The starting design was a 63-residue minibinder with three helices, set against a bacterial ChrR-like cupin domain-containing protein. No binding measurements lie behind this account, and every structure and outcome in it was computed.

Target sequence: MKKLLTLAALIALAGSALAQDAVTMVKPDALTWKDSPNIPKGGQIAVLVGDPTKAGSVVVQRVKLPPNYKVPPHTHPYAETVTVISGSVGFGMGEQFDSTKGEVMKAGALQALPAKHAHYVWTGNEEGILQVQFIGPGGIDYINPADDPRKKTQ

Starting binder sequence: MSKEVTPEQREQGERWIRYAREQGDAPELRQAIREIRRALERGDADEAARALEENTDVLASGV

Predicted starting complex, target first:
């Protein structure tokens, strides 16, 4: 075991929290995608900046949506800005999922939503990547509780 | 002999546990809670840092 490397790694991990407070640079190929229990199975998230549990934290996260994917109508406690990073992603407003009443947006498009504004999301035959920005704390509340993947029983 | 969990790590871990409980009762959320709680109870700073890092994305909301 390299003691110097171990000490530097521990200091770097603690210093990472401090460096996160200073200047942050994140490259796309350095993202670690994790499955999220908060959206339907298959969706993945990477947090780039901030702490989604912390009030007042600026949060930047990316969401990877597989092909033929839907996020049912839901709200967030925060106002959010959503940017399409790659692919094409559908966005609809309201409490009823209806992909014919929304818009499909391509890379570069941005949507800003007020807090607690009901919306839904889908993909077509290709993967989509979104970037979401908000001020913490995070959260997601499904309009129909049966759509909530966190409330599935066995 | 490992480094002791800092007050900052403990506050962050306890906040994440509360947040995860408020999100729902999914297996992944229960797993995240168990890992973070175990790290805090054992007092190991390296384990706590790893548990927090590995579970940050589980707590993120979708779009």

The binder's first helix lay against a target loop, where R15 formed a salt bridge with target D51, and both R15 and W16 hydrogen bonded to target T53. Beside them, binder Y19 reached target G138 and G139. Binder Q23, D25 and A26 gathered around target R150, while E28 and L29, on the second helix, rested against target P37.

The end of the third helix ran past target K34, N38 and V47 and led into a short tail. Its last residue, binder V63, nestled among the target's V63, V121, L130 and V132, with its backbone hydrogen bonded to target H74, H76 and H119. Each step below was made on the parent, meaning the leading design at that point, and compared with it.

## Step 1: R15K

With R15K in the first helix, the binder was predicted to bind worse. The arginine had paired with target D51, hydrogen bonded to target T53 and lain against T53 and K54. The variant could not be placed reliably, so the lysine's contacts were unknown. Since the charge was preserved, arginine's longer reach and broad, hydrogen-bonding guanidinium group probably mattered. R15 stayed.

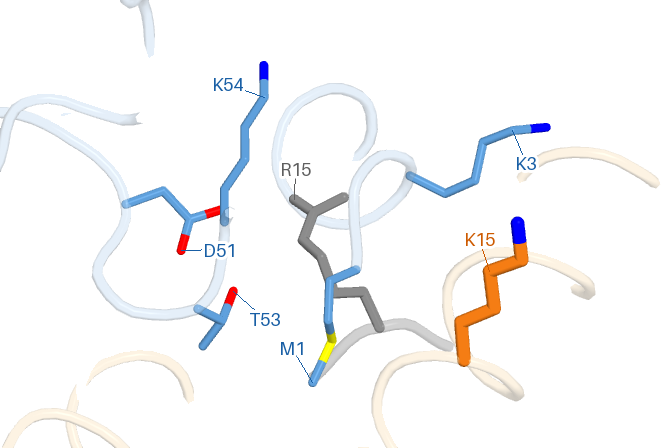
R15K near target D51, T53 and K54, with the old side chain in gray, the new one in orange and target residues in blue. Throughout, dashed lines are the polar contacts of just the one model drawn; the description keeps to bonds found in a majority of the models.

## Step 2: Q23L

Q23L, at the end of the first helix, ranked about level with the parent. The glutamine had hydrogen bonded to target R150 through both backbone and side chain. Leucine's side chain cannot do this, which suggests that the side-chain bond was dispensable, although the variant's position on the target was uncertain. The mutation was not kept.

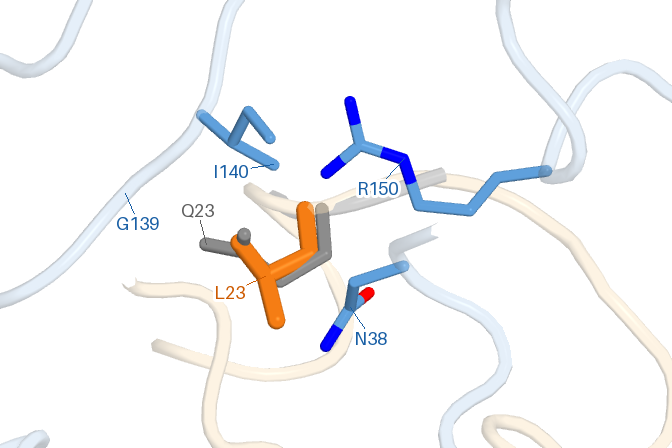
Q23L with target N38, G139, I140 and R150.

## Step 3: D57I and L59Q

Together, D57I and L59Q in the third helix left predicted affinity essentially unchanged. D57 had touched target K34 and hydrogen bonded to the backbone of target V47, whereas I57 leaned on target P37. Position 59 traded contact with target T53 for contact with P52 and a hydrogen bond to D51. Elsewhere, binder Y19 lost its hydrogen bonds to target G138 and G139. Gains and losses may have cancelled, and neither mutation was carried forward.

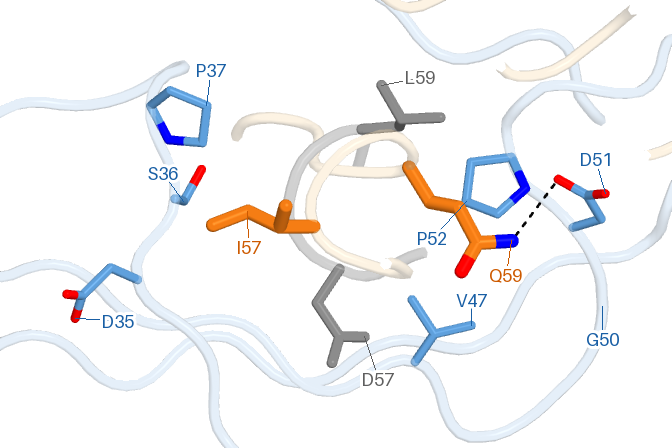
D57I and L59Q with target P37, V47, D51 and P52.

## Step 4: L59F

L59F ranked much the same as the parent. The leucine had rested against target T53, but the model was too uncertain to show where the ring went. A larger hydrophobic side chain offered no evident advantage here, and L59 remained.

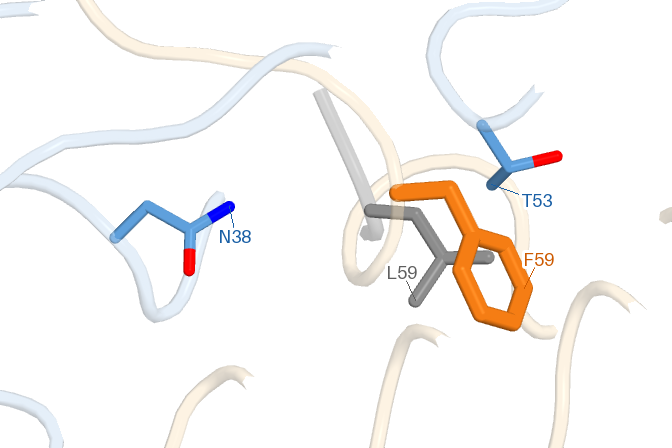
L59F with target N38 and T53.

## Step 5: D46I

The third-helix mutation D46I was predicted to bind about as well as the parent. Neither residue made lasting contact with the target, which fits the neutral result. Farther away, binder T56 and S61 picked up target P52 and I140, respectively, and binder L29 lost target R150. The parent was retained.

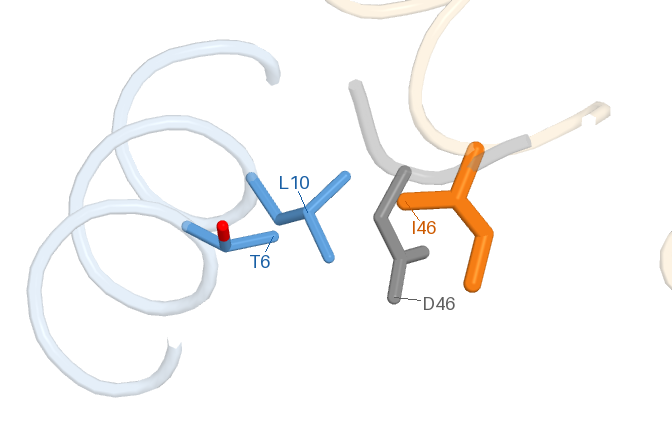
D46I with target T6 and L10.

## Step 6: Y19L

Predicted affinity was lower with Y19L. From the first helix, the tyrosine had lain against target T53 and G138 and hydrogen bonded to the backbone of G138 and G139. No dependable placement emerged for the variant. Because those hydrogen bonds had vanished in step 3 without a net penalty, the ring's size and flat surface may have been the greater loss. Y19 was kept.

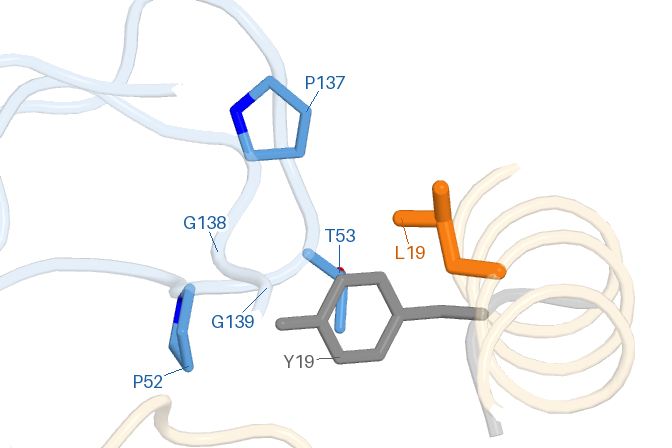
Y19L with target T53, G138 and G139.

## Step 7: V58Q

V58Q, late in the third helix, made no clear difference to the ranking. Glutamine gave up the valine's contact with target P37 but preserved the hydrogen bond from the binder's backbone to target N38. Such bonds can survive a change of side chain, which may explain the tolerance. The mutation was set aside.

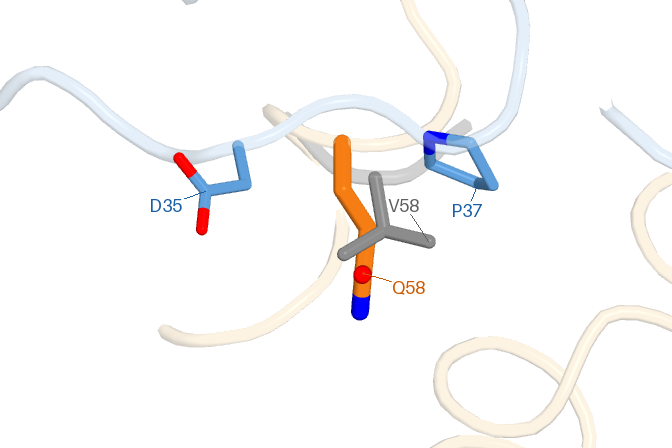
V58Q with target D35 and P37.

## Step 8: R15K and D25F

The combination of R15K and D25F ranked worse. In the parent, R15 had gripped target D51 and T53, and D25, in the loop after the first helix, had made a backbone-to-backbone hydrogen bond with target R150. The new contacts could not be established. R15K alone had already ranked worse, so it could account for the result, and D25F evidently did not rescue it. Both were dropped.

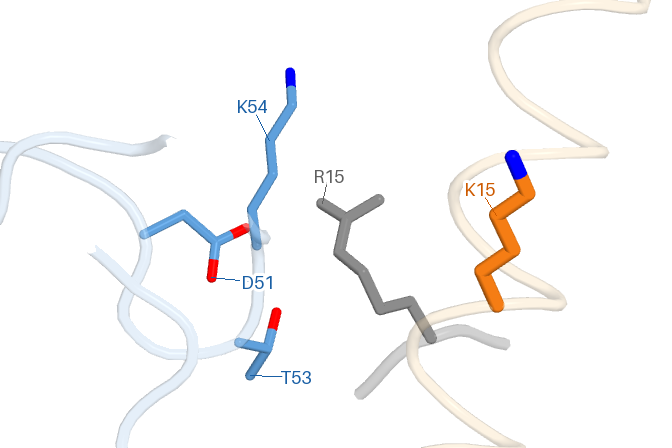
R15K with target D51, T53 and K54, the variant being laid onto the earlier design's pose.

## Step 9: L29F

L29F, in the second helix, was predicted to bind better. Like the leucine, the phenylalanine sat against target P37 and R150, so the partners had not changed. The likely difference was fit, since an aromatic face suits both a proline ring and the flat, charged end of an arginine. This variant became the parent.

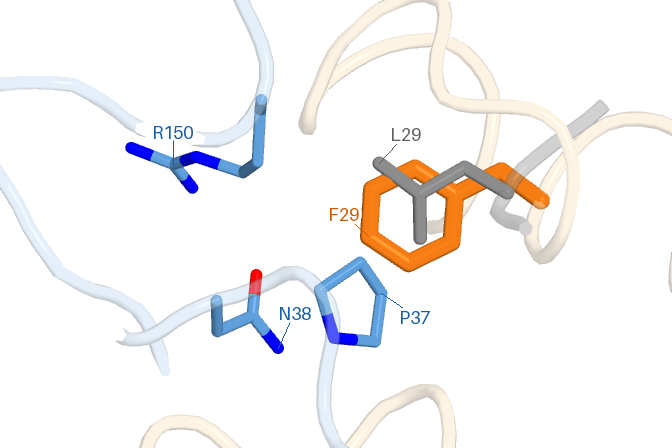
L29F with target P37, N38 and R150.

## Step 10: E53R

Reversing a charge on the third helix with E53R left the ranking about where it was. The glutamate had only grazed target K34, and the arginine found no regular partner. Binder D57 gained contact with target A46, while binder L59 slipped off target T53. The glutamate's brush with the lysine apparently contributed little, and the parent stood.

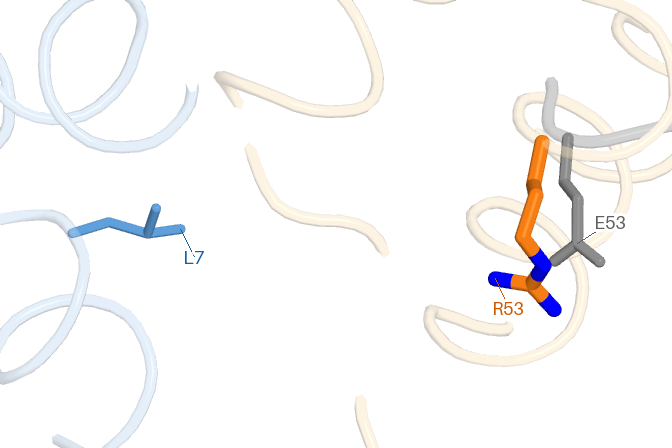
E53R with target L7.

## Step 11: E53D

Predicted affinity also held steady with E53D. The shorter acid lost the faint contact with target K34 and formed no stable replacement. With opposite charges giving similar results, binder position 53 seemed to lie outside the working interface. E53 remained.

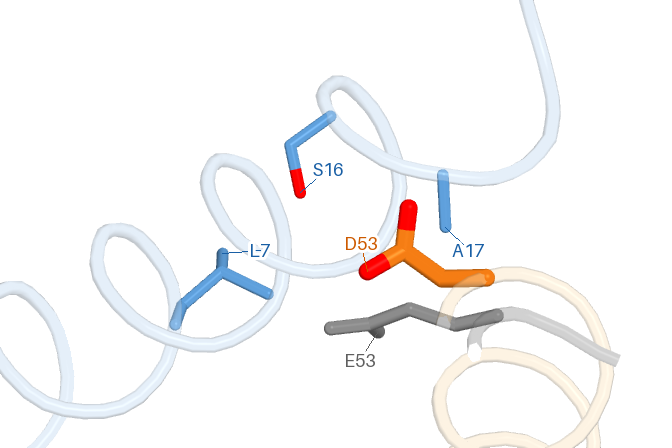
E53D with target L7, S16 and A17.

## Step 12: R15L

R15L was predicted to bind far worse. Leucine could supply neither the arginine's salt bridge to target D51 nor its hydrogen bond to target T53, and the variant had no trustworthy position on the target. Read alongside step 1, this suggested that positive charge met part of the site's needs, with arginine's shape and hydrogen bonding supplying the rest. R15 was retained.

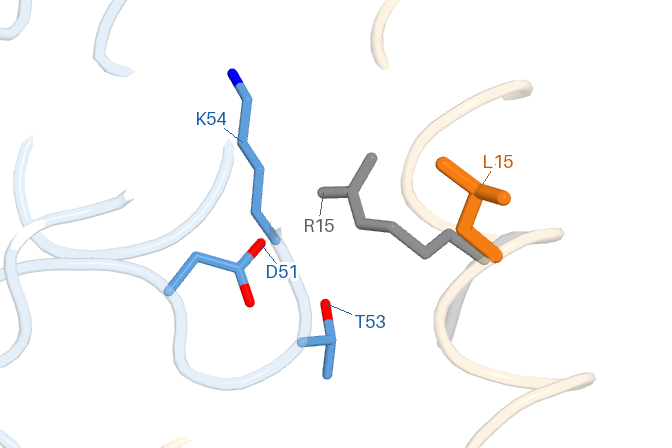
R15L with target D51, T53 and K54, shown with the variant overlaid on the earlier design's pose.

## Step 13: L52K

The binder carrying L52K ranked alongside the parent. This third-helix position had no persistent target contact as either leucine or lysine, so the added charge had no evident partner. In the tail, binder V63 lost its backbone hydrogen bond to target H119 without apparent cost. The mutation was not adopted.

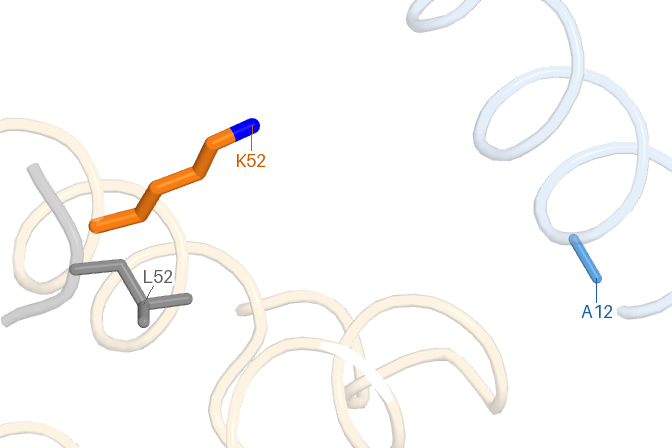
L52K with target A12.

## Step 14: A26N

A26N, in the loop between the first two helices, lowered predicted affinity. The alanine had made only glancing contact with target P37 and R150, and the variant's placement was unreliable, so the contacts did not explain the decline. A larger, polar side chain may have crowded the site or disturbed the loop. A26 stayed.

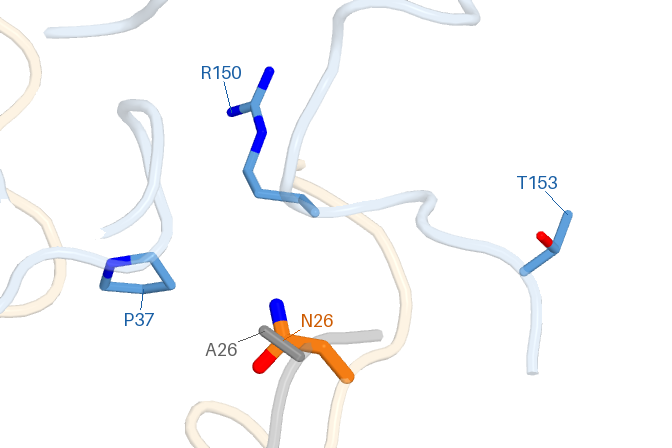
A26N with target P37, R150 and T153.

## Step 15: E54Y and A60M

With E54Y and A60M together, the design ranked far worse. The backbone of E54, in the third helix, had hydrogen bonded to target K34. A60, in the tail, had touched target I45 and bonded through its backbone to target N38. Both replacements were bulkier and might have dislodged this stretch, but the variant could not be positioned with any certainty. Neither mutation could be singled out, and both were discarded.

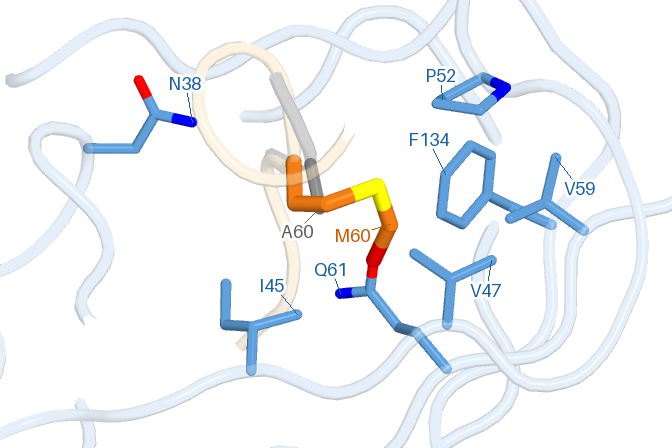
A60M with target N38, I45, V47, Q61 and F134.

## Step 16: W16K

Predicted affinity was far higher with W16K in the first helix. The tryptophan had touched and hydrogen bonded to target D51 and T53. Lysine stayed against T53 and formed a salt bridge with D51, the same aspartate that binder R15 engaged. A flexible, positive side chain probably complemented this acidic, polar loop better than a bulky indole. The variant became the parent, now carrying L29F and W16K.

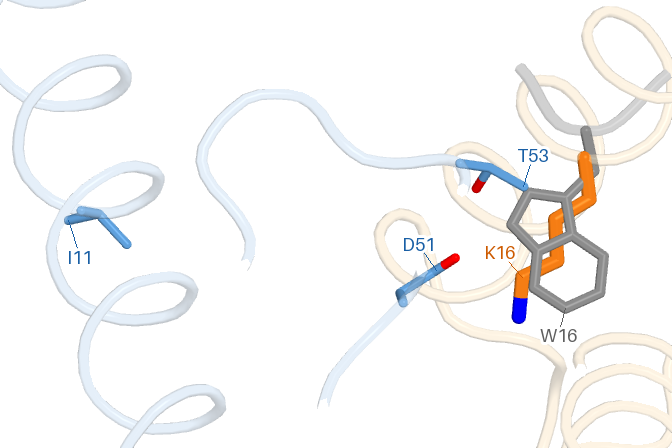
W16K with target I11, D51 and T53.

## Step 17: E4R and A60G

The pair E4R and A60G ranked better. Position 4, near the binder's N-terminus, had no sustained target contact before or after. G60 lost the alanine's contact with target I45 but kept the backbone hydrogen bond to target N38. Nearby, binder D57 gained a salt bridge with target K34, although binder E28 came close to the like-charged target D35.

Glycine may have let the tail settle differently, or the added positive charge may have helped from a distance. Neither mutation was tested alone, so the gain belonged to the pair, and both entered the parent.

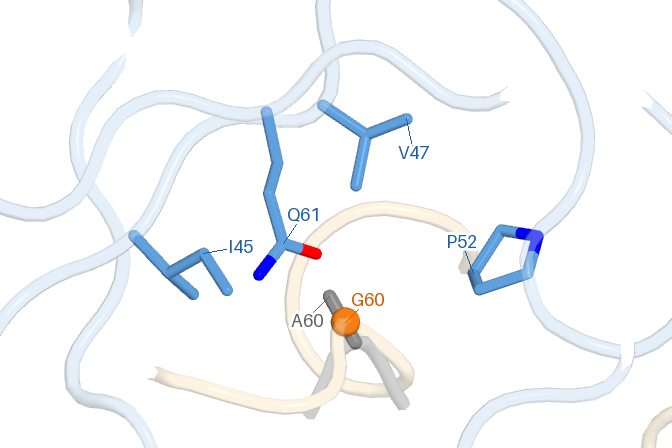
A60G with target I45, V47, P52 and Q61.

## Step 18: V63L

At the binder's C-terminus, V63L was predicted to bind about equally well. Leucine kept the valine's contacts with the target's V63, V71, V121 and L130 and also reached target L65. Its backbone bonded to target H74 as well as H76 and H119. The pocket seemed to accept either aliphatic residue, and added contacts did not translate into a better rank. Valine was kept.

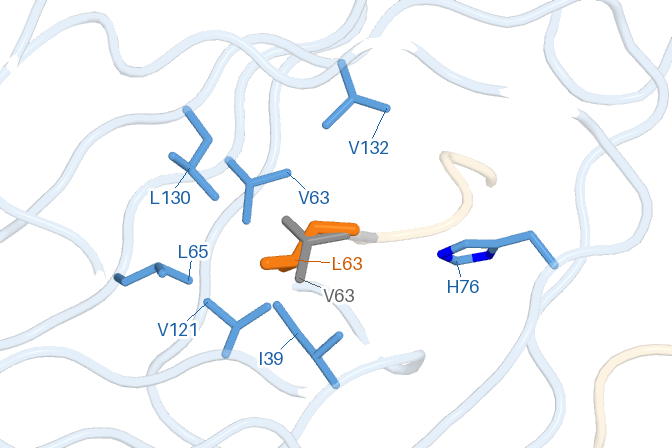
Binder V63L with the target's V63, L65, H76, V121 and L130.

## Step 19: E22N

E22N, in the first helix, brought no appreciable change in predicted affinity. The glutamate had lacked a consistent target partner, and the asparagine merely brushed target K152. Binder Y19 regained a hydrogen bond to the backbone of target G139, again suggesting that this bond counted for little. The parent was unchanged.

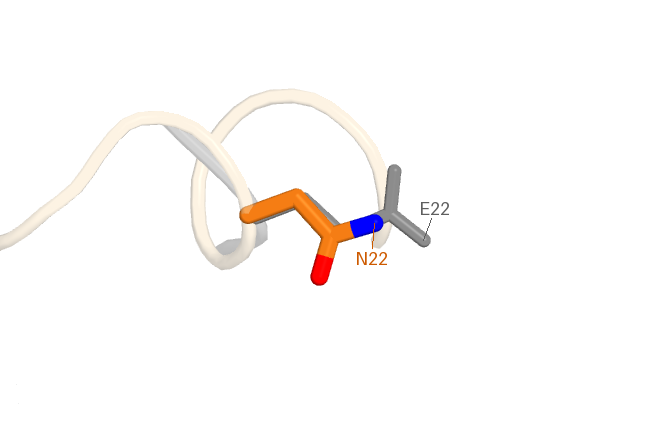
E22N, with no target residue near enough to be drawn.

## The final design

The best design overall came from step 17 and carried E4R, W16K, L29F and A60G. It was predicted to bind far better than the starting design, and its interface was modelled with confidence.

Final binder sequence: MSKRVTPEQREQGERKIRYAREQGDAPEFRQAIREIRRALERGDADEAARALEENTDVLGSGV

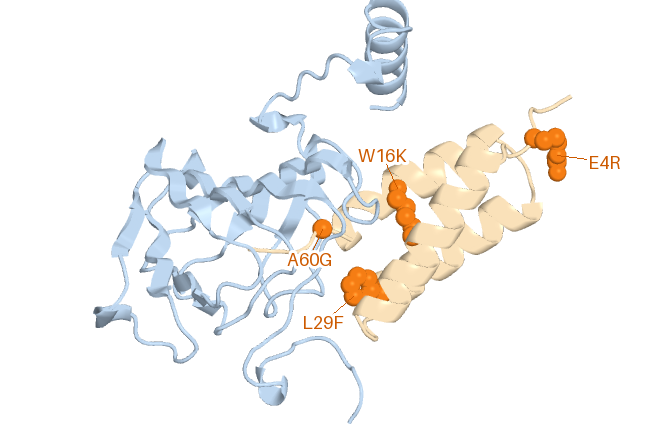
The whole final complex, with the target in pale blue, the binder in pale orange and the side chains that differ from the start as orange spheres.

## What this target wants

Above all, the predictions favored positive side chains facing target D51 and T53: arginine at binder position 15, where lysine and especially leucine fell short, and lysine in place of tryptophan at 16. They also preferred aromatic rings to leucine at two binder positions, with tyrosine at 19 against target T53 and G138, and phenylalanine at 29 against target P37 and R150.

The binder's tail held the target largely through backbone hydrogen bonds and ended in a hydrophobic pocket, where valine or leucine served at binder position 63. Small residues appeared preferable at binder positions 26 and 60, although the evidence at 60 came only from paired mutations, with glycine accompanying E4R.

The predictions argued against replacing binder R15, shrinking Y19 to leucine, putting asparagine at 26, or introducing the bulky pair E54Y and A60M. The substitutions tried at binder positions 22, 23, 46, 52, 53 and 57 to 59 made little difference. What the predictions rewarded most clearly was a better chemical match at sites the binder already touched, with positive charge beside the target's aspartate and an aromatic face against its proline and arginine.